Engineer: The target is a DUF7832 domain-containing protein from Myroides, possibly just one domain of it.

Target sequence: MVKYDDYEWHHSGDFPIDLEHEKGITHIGFFFTWCAVNDLISEAVLEKYREDITAIKKKRLLGGHFLLDFFEGCLLSEQLSEQGNAFVHEYYDGLGSLEGKFSYLDDYIKTFNLNRPDRAYYLDDCWENYFEIEEVIDHRYQQWIEINGKS

Starting 66-residue minibinder: MMTKAELKESILKGLRTRLFTLIIYIHALEQYIEENGDESFRGALEELKRQADETRIAMYAVNQIQ

Here is the predicted structure of the unmutated complex.
């Protein structure tokens, strides 16, 4: 099992002292939401949490709330399909190439223009913001599929 | 007593926090340079990019530990 991210990890950096720890979930939850919408959730999680995953896909529940409620705010390899885990490995931190030029974290920061460390965690965890990053992740996923779908 | 898995997680926690912070700093400098046409921070920008690359390499190495 691999832990890709944890909302509490962000508490110890430049995280504002007066901001609730749950605000470290936003970027994590958006990525999980995207995975659920694109059918990249593991069979085990889908079967155990079918109503919750359905609610995410119907835009009734944001993935960050789901992760906080059931997975202690963590993004874990056990939550994702084999395809989902392969994509996370390539994209989330940019580990798929040593150049690191297209990572989810880079895309998140640039999409929302999070150019101040003391304000970066204040992005609202809402569907309007999710839809902005969704388009970006969609594009990266299609690029990744075209490269790997030929093998 | 810390297990191998707990040590690995502790190291990755530190590296990811550092990486997220570096990405924010890099974006802030890129935007400042673009908006103001002021290249005085270019050297610092390139150094921060180098540090981000080093951090990713370290994360990759730690992720390979079984």
């Amino acid at each position: 099992m691999v832990k890709y991210d944890d909302y509490e990890w962000h508490h110890s950096g430049d995280f504002p002292i007066d901001l609730e720890h749950e605000k470290g979930i936003t970027h994590i939850g958006f990525f999980f939401t995207w995975c659920a919408v694109n059918d990249l959730i593991s069979e085990a999680v889908l079967e155990k949490y079918r109503e919750d995953i359905t609610a995410i896909k119907k835009k009734r529940l944001l993935g960050g709330h789901f992760l906080l409620d059931f997975f202690e705010g963590c993004l874990l390899s056990e939550q994702l399909s084999e395809q989902g885990n392969a994509f996370v490995h390539e994209y989330y931190d940019g580990l798929g190439s040593l150049e690191g030029k297209f990572s989810y974290l880079d895309d998140y920061i640039k999409t929302f223009n999070l150019n101040r460390p003391d304000r970066a965690y204040y992005l609202d965890d809402c569907w309007e913001n999710y839809f902005e990053i969704e388009e970006v992740i969609d594009h990266r996923y299609q690029q990744w599929i075209e490269i790997n779908g030929k093998s | 007593m810390m297990t191998k898995a707990e040590l690995k997680e502790s190291i990755l926690k530190g590296l990811r926090t550092r990486l997220f912070t570096l990405i924010i700093y890099i974006h802030a400098l890129e935007q400042y340079i673009e908006e103001n046409g002021d290249e005085s921070f270019r050297g610092a920008l390139e150094e921060l990019k180098r540090q981000a690359d080093e951090t990713r390499i370290a994360m990759y190495a730690v992720n390979q530990i079984q």

Where does the binder sit?

Analyst: The target's site has a hydrophobic patch at L105, I109 and Y121, with W9, acidic D93 and a loop carrying N113, N115 and P117 nearby. The binder's first helix makes most of the contacts, and its second reaches the D93 loop. All structures and binding effects here are computed predictions, not measurements.

Engineer: What does I to L at position 24 of the binder do?

Analyst: Predicted affinity is about unchanged, so the start remains the baseline, our best design so far. Leucine keeps isoleucine's contacts with target I109, P117 and A120 and adds N115. The two similar side chains appear interchangeable here.

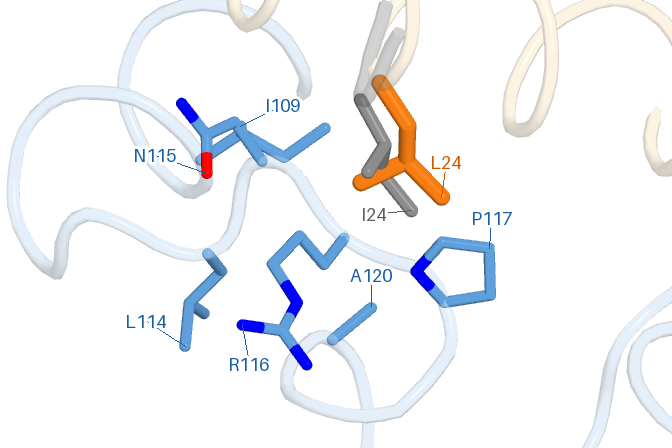
I to L at position 24, with the old side chain gray, the new one orange, and target residues including I109, P117 and A120 blue. Each close-up shows one of several predicted models, with close polar atoms joined by dashes; the text follows the consensus of the predictions, so the two can differ.

Engineer: And I to L at position 23 with N to Q at position 63?

Analyst: That mutant scores above the baseline and replaces it. Leucine lies against target L105, D106 and I109, as isoleucine does. Position 63, previously without a steady partner, now grazes target H89 and L95. Better fit or longer reach may help, but neither edit can be credited alone.

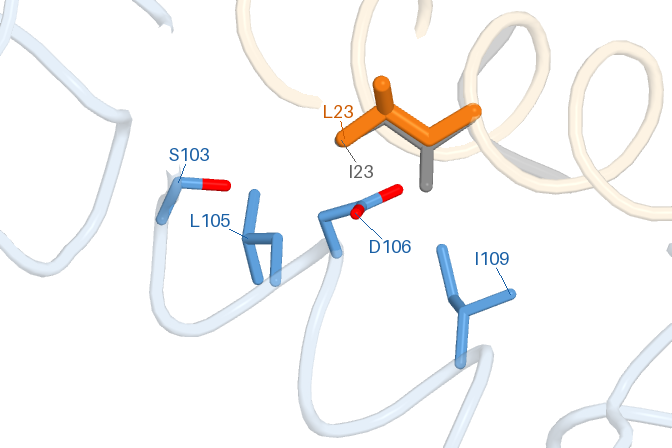
I to L at position 23, beside target L105, D106 and I109.

Engineer: How about Q to A at position 31?

Analyst: Predicted affinity falls, and glutamine stays. It hydrogen-bonds to target N113 and N115, whereas alanine only brushes N115. A lone methyl group is probably too small to engage this loop.

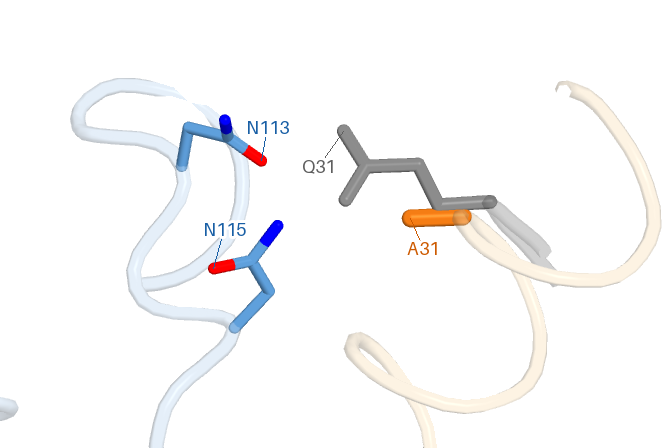
Q to A at position 31, near target N113 and N115.

Engineer: What comes of I to F at position 24 plus Y to I at position 60?

Analyst: A predicted loss, so both are dropped. Phenylalanine keeps target I109 and P117 but trades N115 and R116 for L114 and A120. On the second helix, isoleucine sits more firmly against target L95 than tyrosine does. Either edit could be responsible.

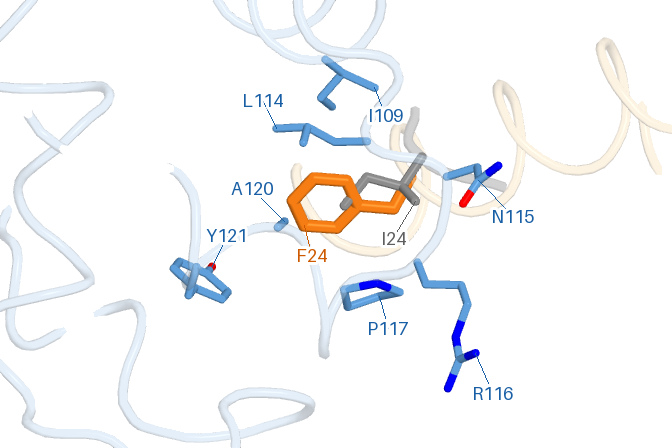
I to F at position 24, among target I109, L114, P117 and A120.

Engineer: Take L to R at position 23 with I to M at position 24.

Analyst: The pair scores below the baseline. Arginine hydrogen-bonds to target S103 and the D93 backbone but gives up L105 and I109, while binder R56 loses its own bond to that backbone. Methionine shifts from target N115 and R116 toward L114 and A120. New polar bonds may not repay the lost hydrophobic packing.

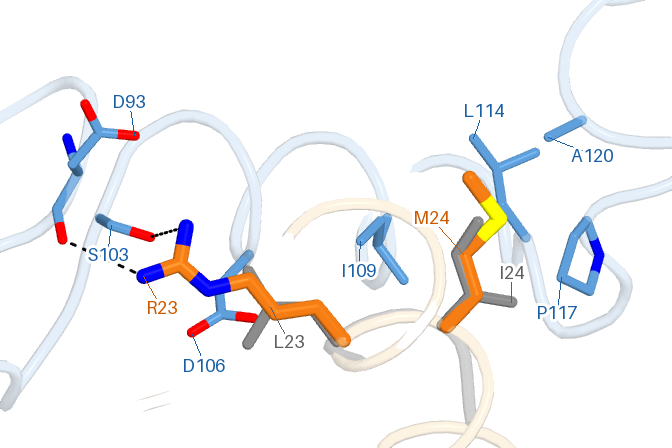
L to R at position 23 and I to M at position 24, with target D93, S103, I109 and P117.

Engineer: And I to M at position 24 alone?

Analyst: It scores level with the baseline and is not kept. Flexible, nonpolar methionine still covers target I109 and P117. That points to arginine, alone or in combination, as the source of the previous loss.

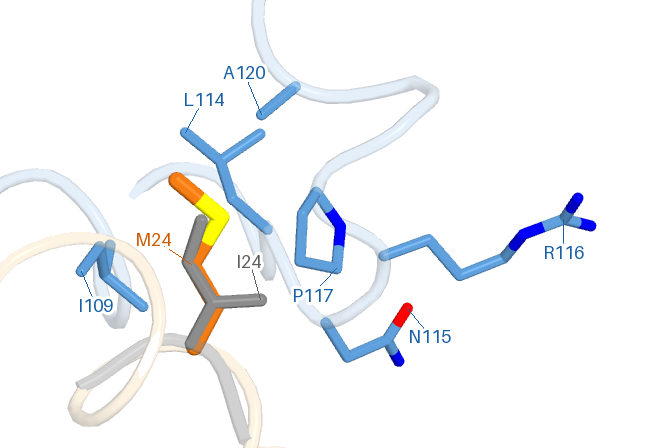
I to M at position 24, beside target I109, P117 and A120.

Engineer: What about E to Y at position 30?

Analyst: There is no clear predicted change, so glutamate stays. It only skims target K110, and tyrosine finds no steady partner, which suggests a peripheral position.

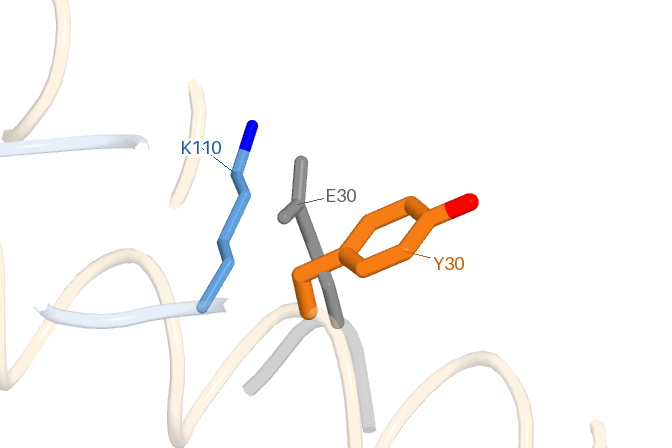
E to Y at position 30, near target K110.

Engineer: How does E to Q at position 9 fare?

Analyst: It scores below the baseline. Glutamate forms a salt bridge with target K3 and rests against W9, though it lies near the like charge of D6. Neutral glutamine keeps only the packing against K3. The lost contacts may matter here, without proving that a charge is required.

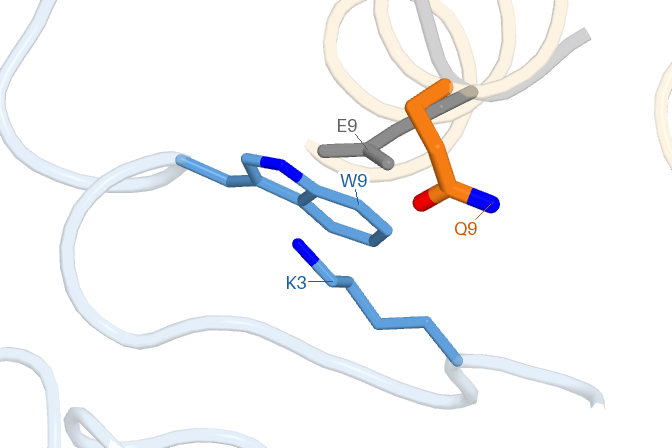
E to Q at position 9, with target K3 and W9.

Engineer: And I to Y at position 24?

Analyst: Predicted affinity falls sharply, so isoleucine stays. Like phenylalanine, tyrosine leaves target N115 and R116 for L114 and A120. In this design, the bulky ring may sit awkwardly against the loop.

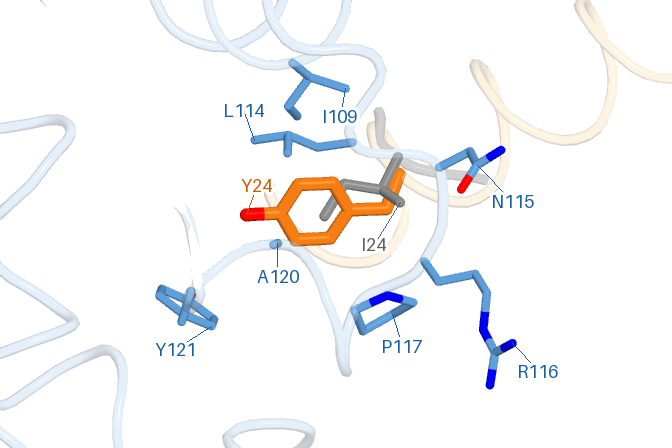
I to Y at position 24, among target I109, L114, N115 and P117.

Engineer: Consider K to F at position 13 with Q to M at position 31.

Analyst: That gives a predicted loss, and neither is kept. Phenylalanine leans on target W9, as lysine does. Methionine lacks glutamine's amide, loses the hydrogen bonds to target N113 and N115, and hardly reaches N113. That is the clearer contact change, but the effects are not separated.

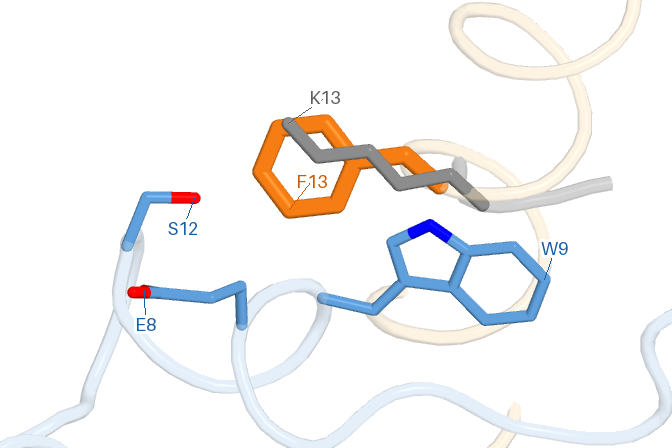
K to F at position 13, beside target E8, W9 and S12.

Engineer: What of T to I at position 17 with Q to R at position 63?

Analyst: Predicted affinity rises, and both edits enter the baseline. Threonine only grazes target W9 and S12, while isoleucine lays a nonpolar surface against W9 and H10. Arginine replaces glutamine's faint contacts with a salt bridge to target D93. Both suit their surroundings, and either could drive the gain.

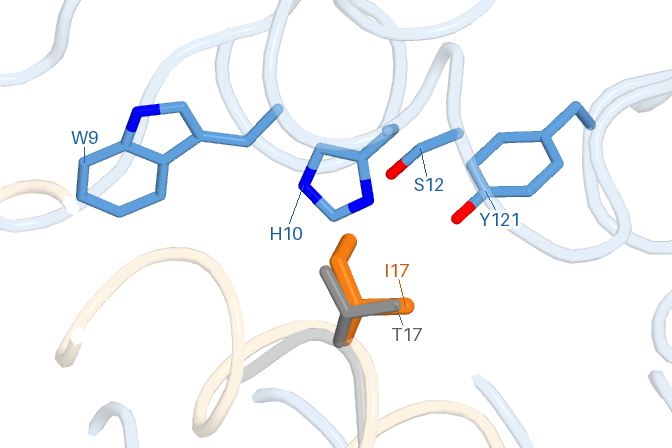
T to I at position 17, with target W9, H10 and S12.

Engineer: And E to A at position 9 with F to V at position 20?

Analyst: This mutant scores below the new baseline. Alanine loses the salt bridge to target K3. Phenylalanine sits firmly on target L105, I109 and Y121, which the smaller valine scarcely reaches. An underfilled hydrophobic patch is a plausible cause, though both edits may contribute.

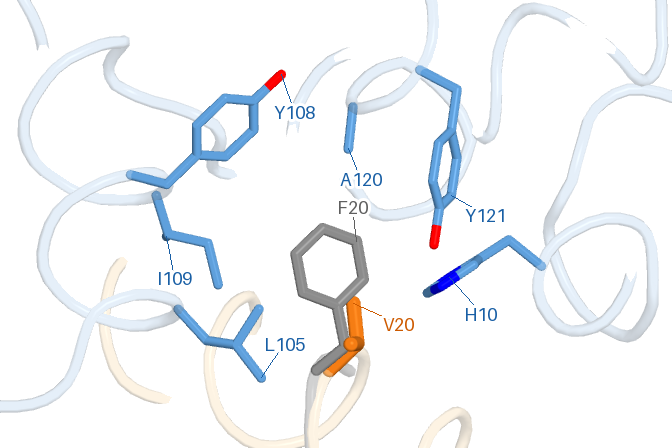
F to V at position 20, facing target L105, I109 and Y121.

Engineer: What does A to G at position 28 do?

Analyst: Predicted affinity holds steady, and alanine stays. Removing the methyl loosens contact with target N115, which apparently contributes little at this position.

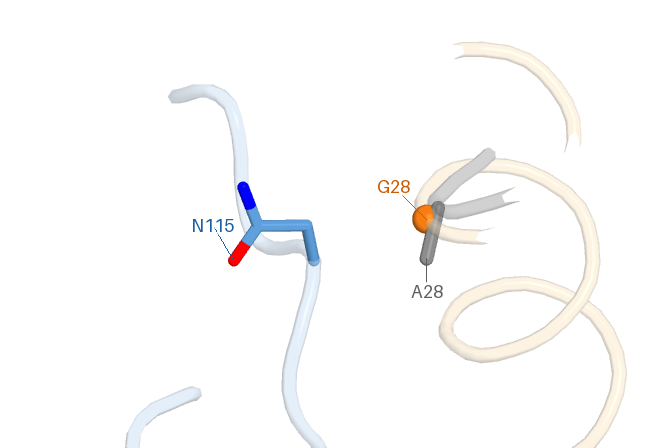
A to G at position 28, next to target N115.

Engineer: How about Q to V at position 31 with T to V at position 55?

Analyst: They score about the same as the baseline, which stands. Position 55 has no steady target contact either way. Binder V31 merely brushes target N113 and N115, so glutamine's hydrogen bonds look dispensable here. New bonds to target D5 and D14 might compensate, but the D14 bond also appears in the losing alanine mutant.

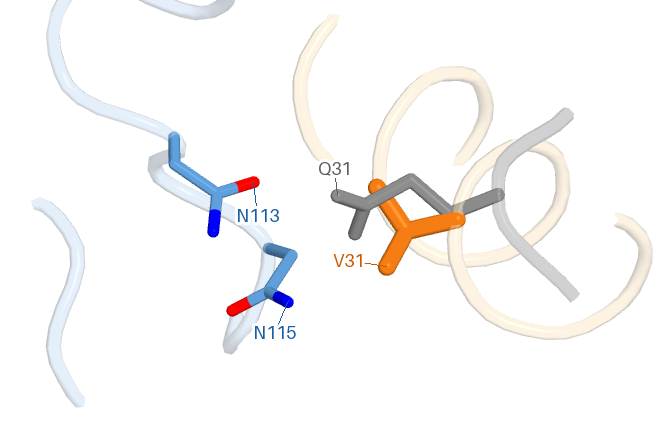
Q to V at position 31, near target N113 and N115.

Engineer: And E to Q at position 9 with H to S at position 27?

Analyst: The predicted loss is large, and both are discarded. Glutamine again gives up the salt bridge to target K3. Histidine spans target I109, K110, N113 and N115, while little serine reaches only N115, and binder positions 27 and 31 both lose their hydrogen bonds to N113. Glutamine alone costs less, albeit on an earlier baseline, so losing histidine probably adds to the damage.

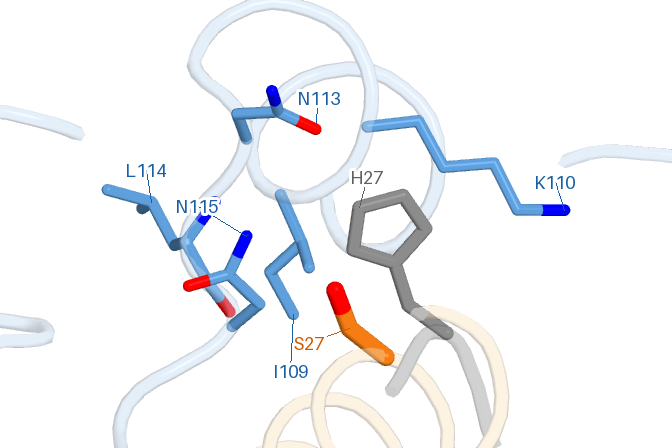
H to S at position 27, with target I109, K110, N113 and N115.

Engineer: What about E to N at position 9 with E to V at position 30?

Analyst: Predicted affinity hardly moves, and the baseline stands. Asparagine touches target K3 and W9 only lightly, with no salt bridge, and valine loses the faint contact with target K110. The contacts don't explain why this is tolerated when glutamine at position 9 is not.

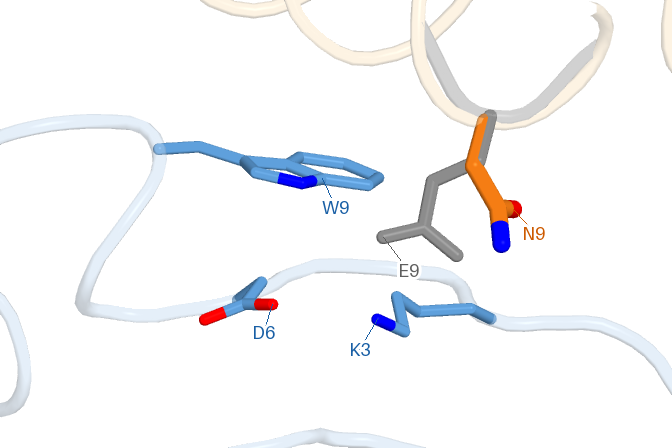
E to N at position 9, near target K3, D6 and W9.

Engineer: Take L to I at position 19 with I to Y at position 24.

Analyst: The mutant scores on a par with the baseline and is not adopted. Position 19 loosens against target D93. This time tyrosine keeps all of isoleucine's partners, including target N115 and R116, adds A120, and hydrogen-bonds to D14. That placement may explain why the ring is tolerated, whether it stems from the partner edit or the changed baseline.

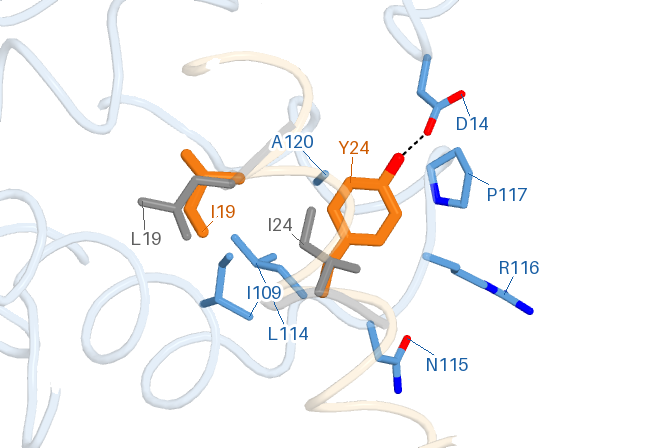
L to I at position 19 and I to Y at position 24, with target D14, I109, N115 and R116.

Engineer: And R to K at position 16?

Analyst: It brings a predicted gain and becomes the baseline. Lysine keeps the hydrogen bond to the target's Y4 backbone, the contact with W9 and the salt bridge to D93, while trading Y92 and L105 for D5. The slimmer cation may fit this acidic spot better.

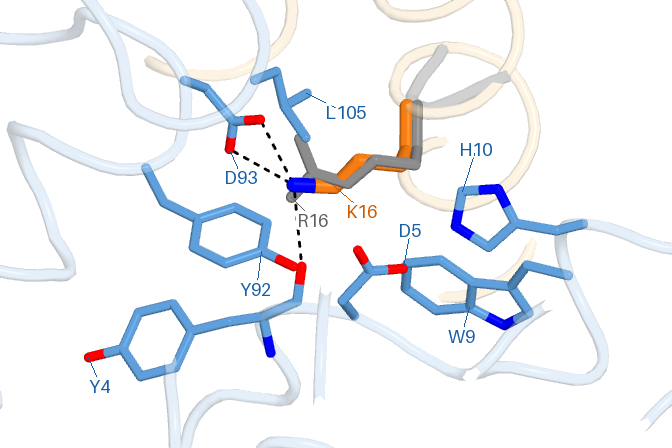
R to K at position 16, among target Y4, D5, W9 and D93.

Engineer: Which design is best overall?

Analyst: That lysine mutant, whose predicted affinity is far above the start's, with a confidently modelled interface. It carries K16, I17, L23 and R63.

Final sequence: MMTKAELKESILKGLKIRLFTLLIYIHALEQYIEENGDESFRGALEELKRQADETRIAMYAVRQIQ

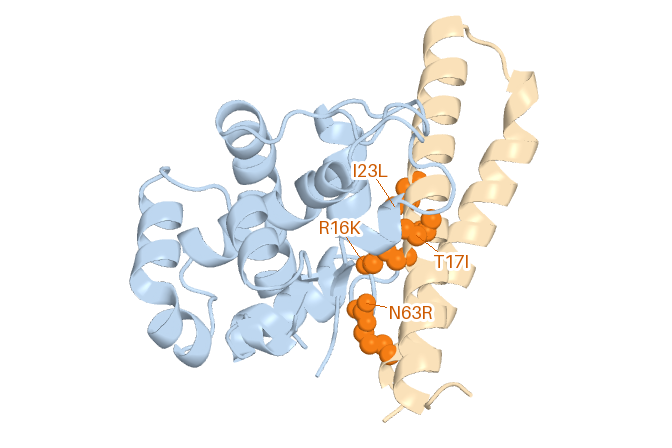
The final complex, with the target pale blue, the binder pale orange and side chains that differ from the start as orange spheres.

Engineer: So what does this target want from a binder?

Analyst: The predictions favor a hydrophobic helix face, with binder F20, L23 and I24 covering target L105, I109, Y121 and P117, and binder I17 against target W9 and H10. They favor positive charge by target D93, from binder K16 and R63, with binder R56 bonding to its backbone. Of the retained edits, only K16 shows its benefit in isolation.

At the target's asparagine loop, they favor keeping binder H27 and Q31. Binder E9 is likewise the safer choice opposite target K3, although positions 9 and 31 each tolerate a replacement in a paired mutant. Binder positions 28, 30 and 55 look permissive. The predictions argue against alanine at 31 and glutamine at 9 and, from paired edits, against small side chains at 20 or 27 and arginine at 23. At 24, aliphatic side chains are the dependable choice, while an aromatic ring is a risk that depends on its surroundings.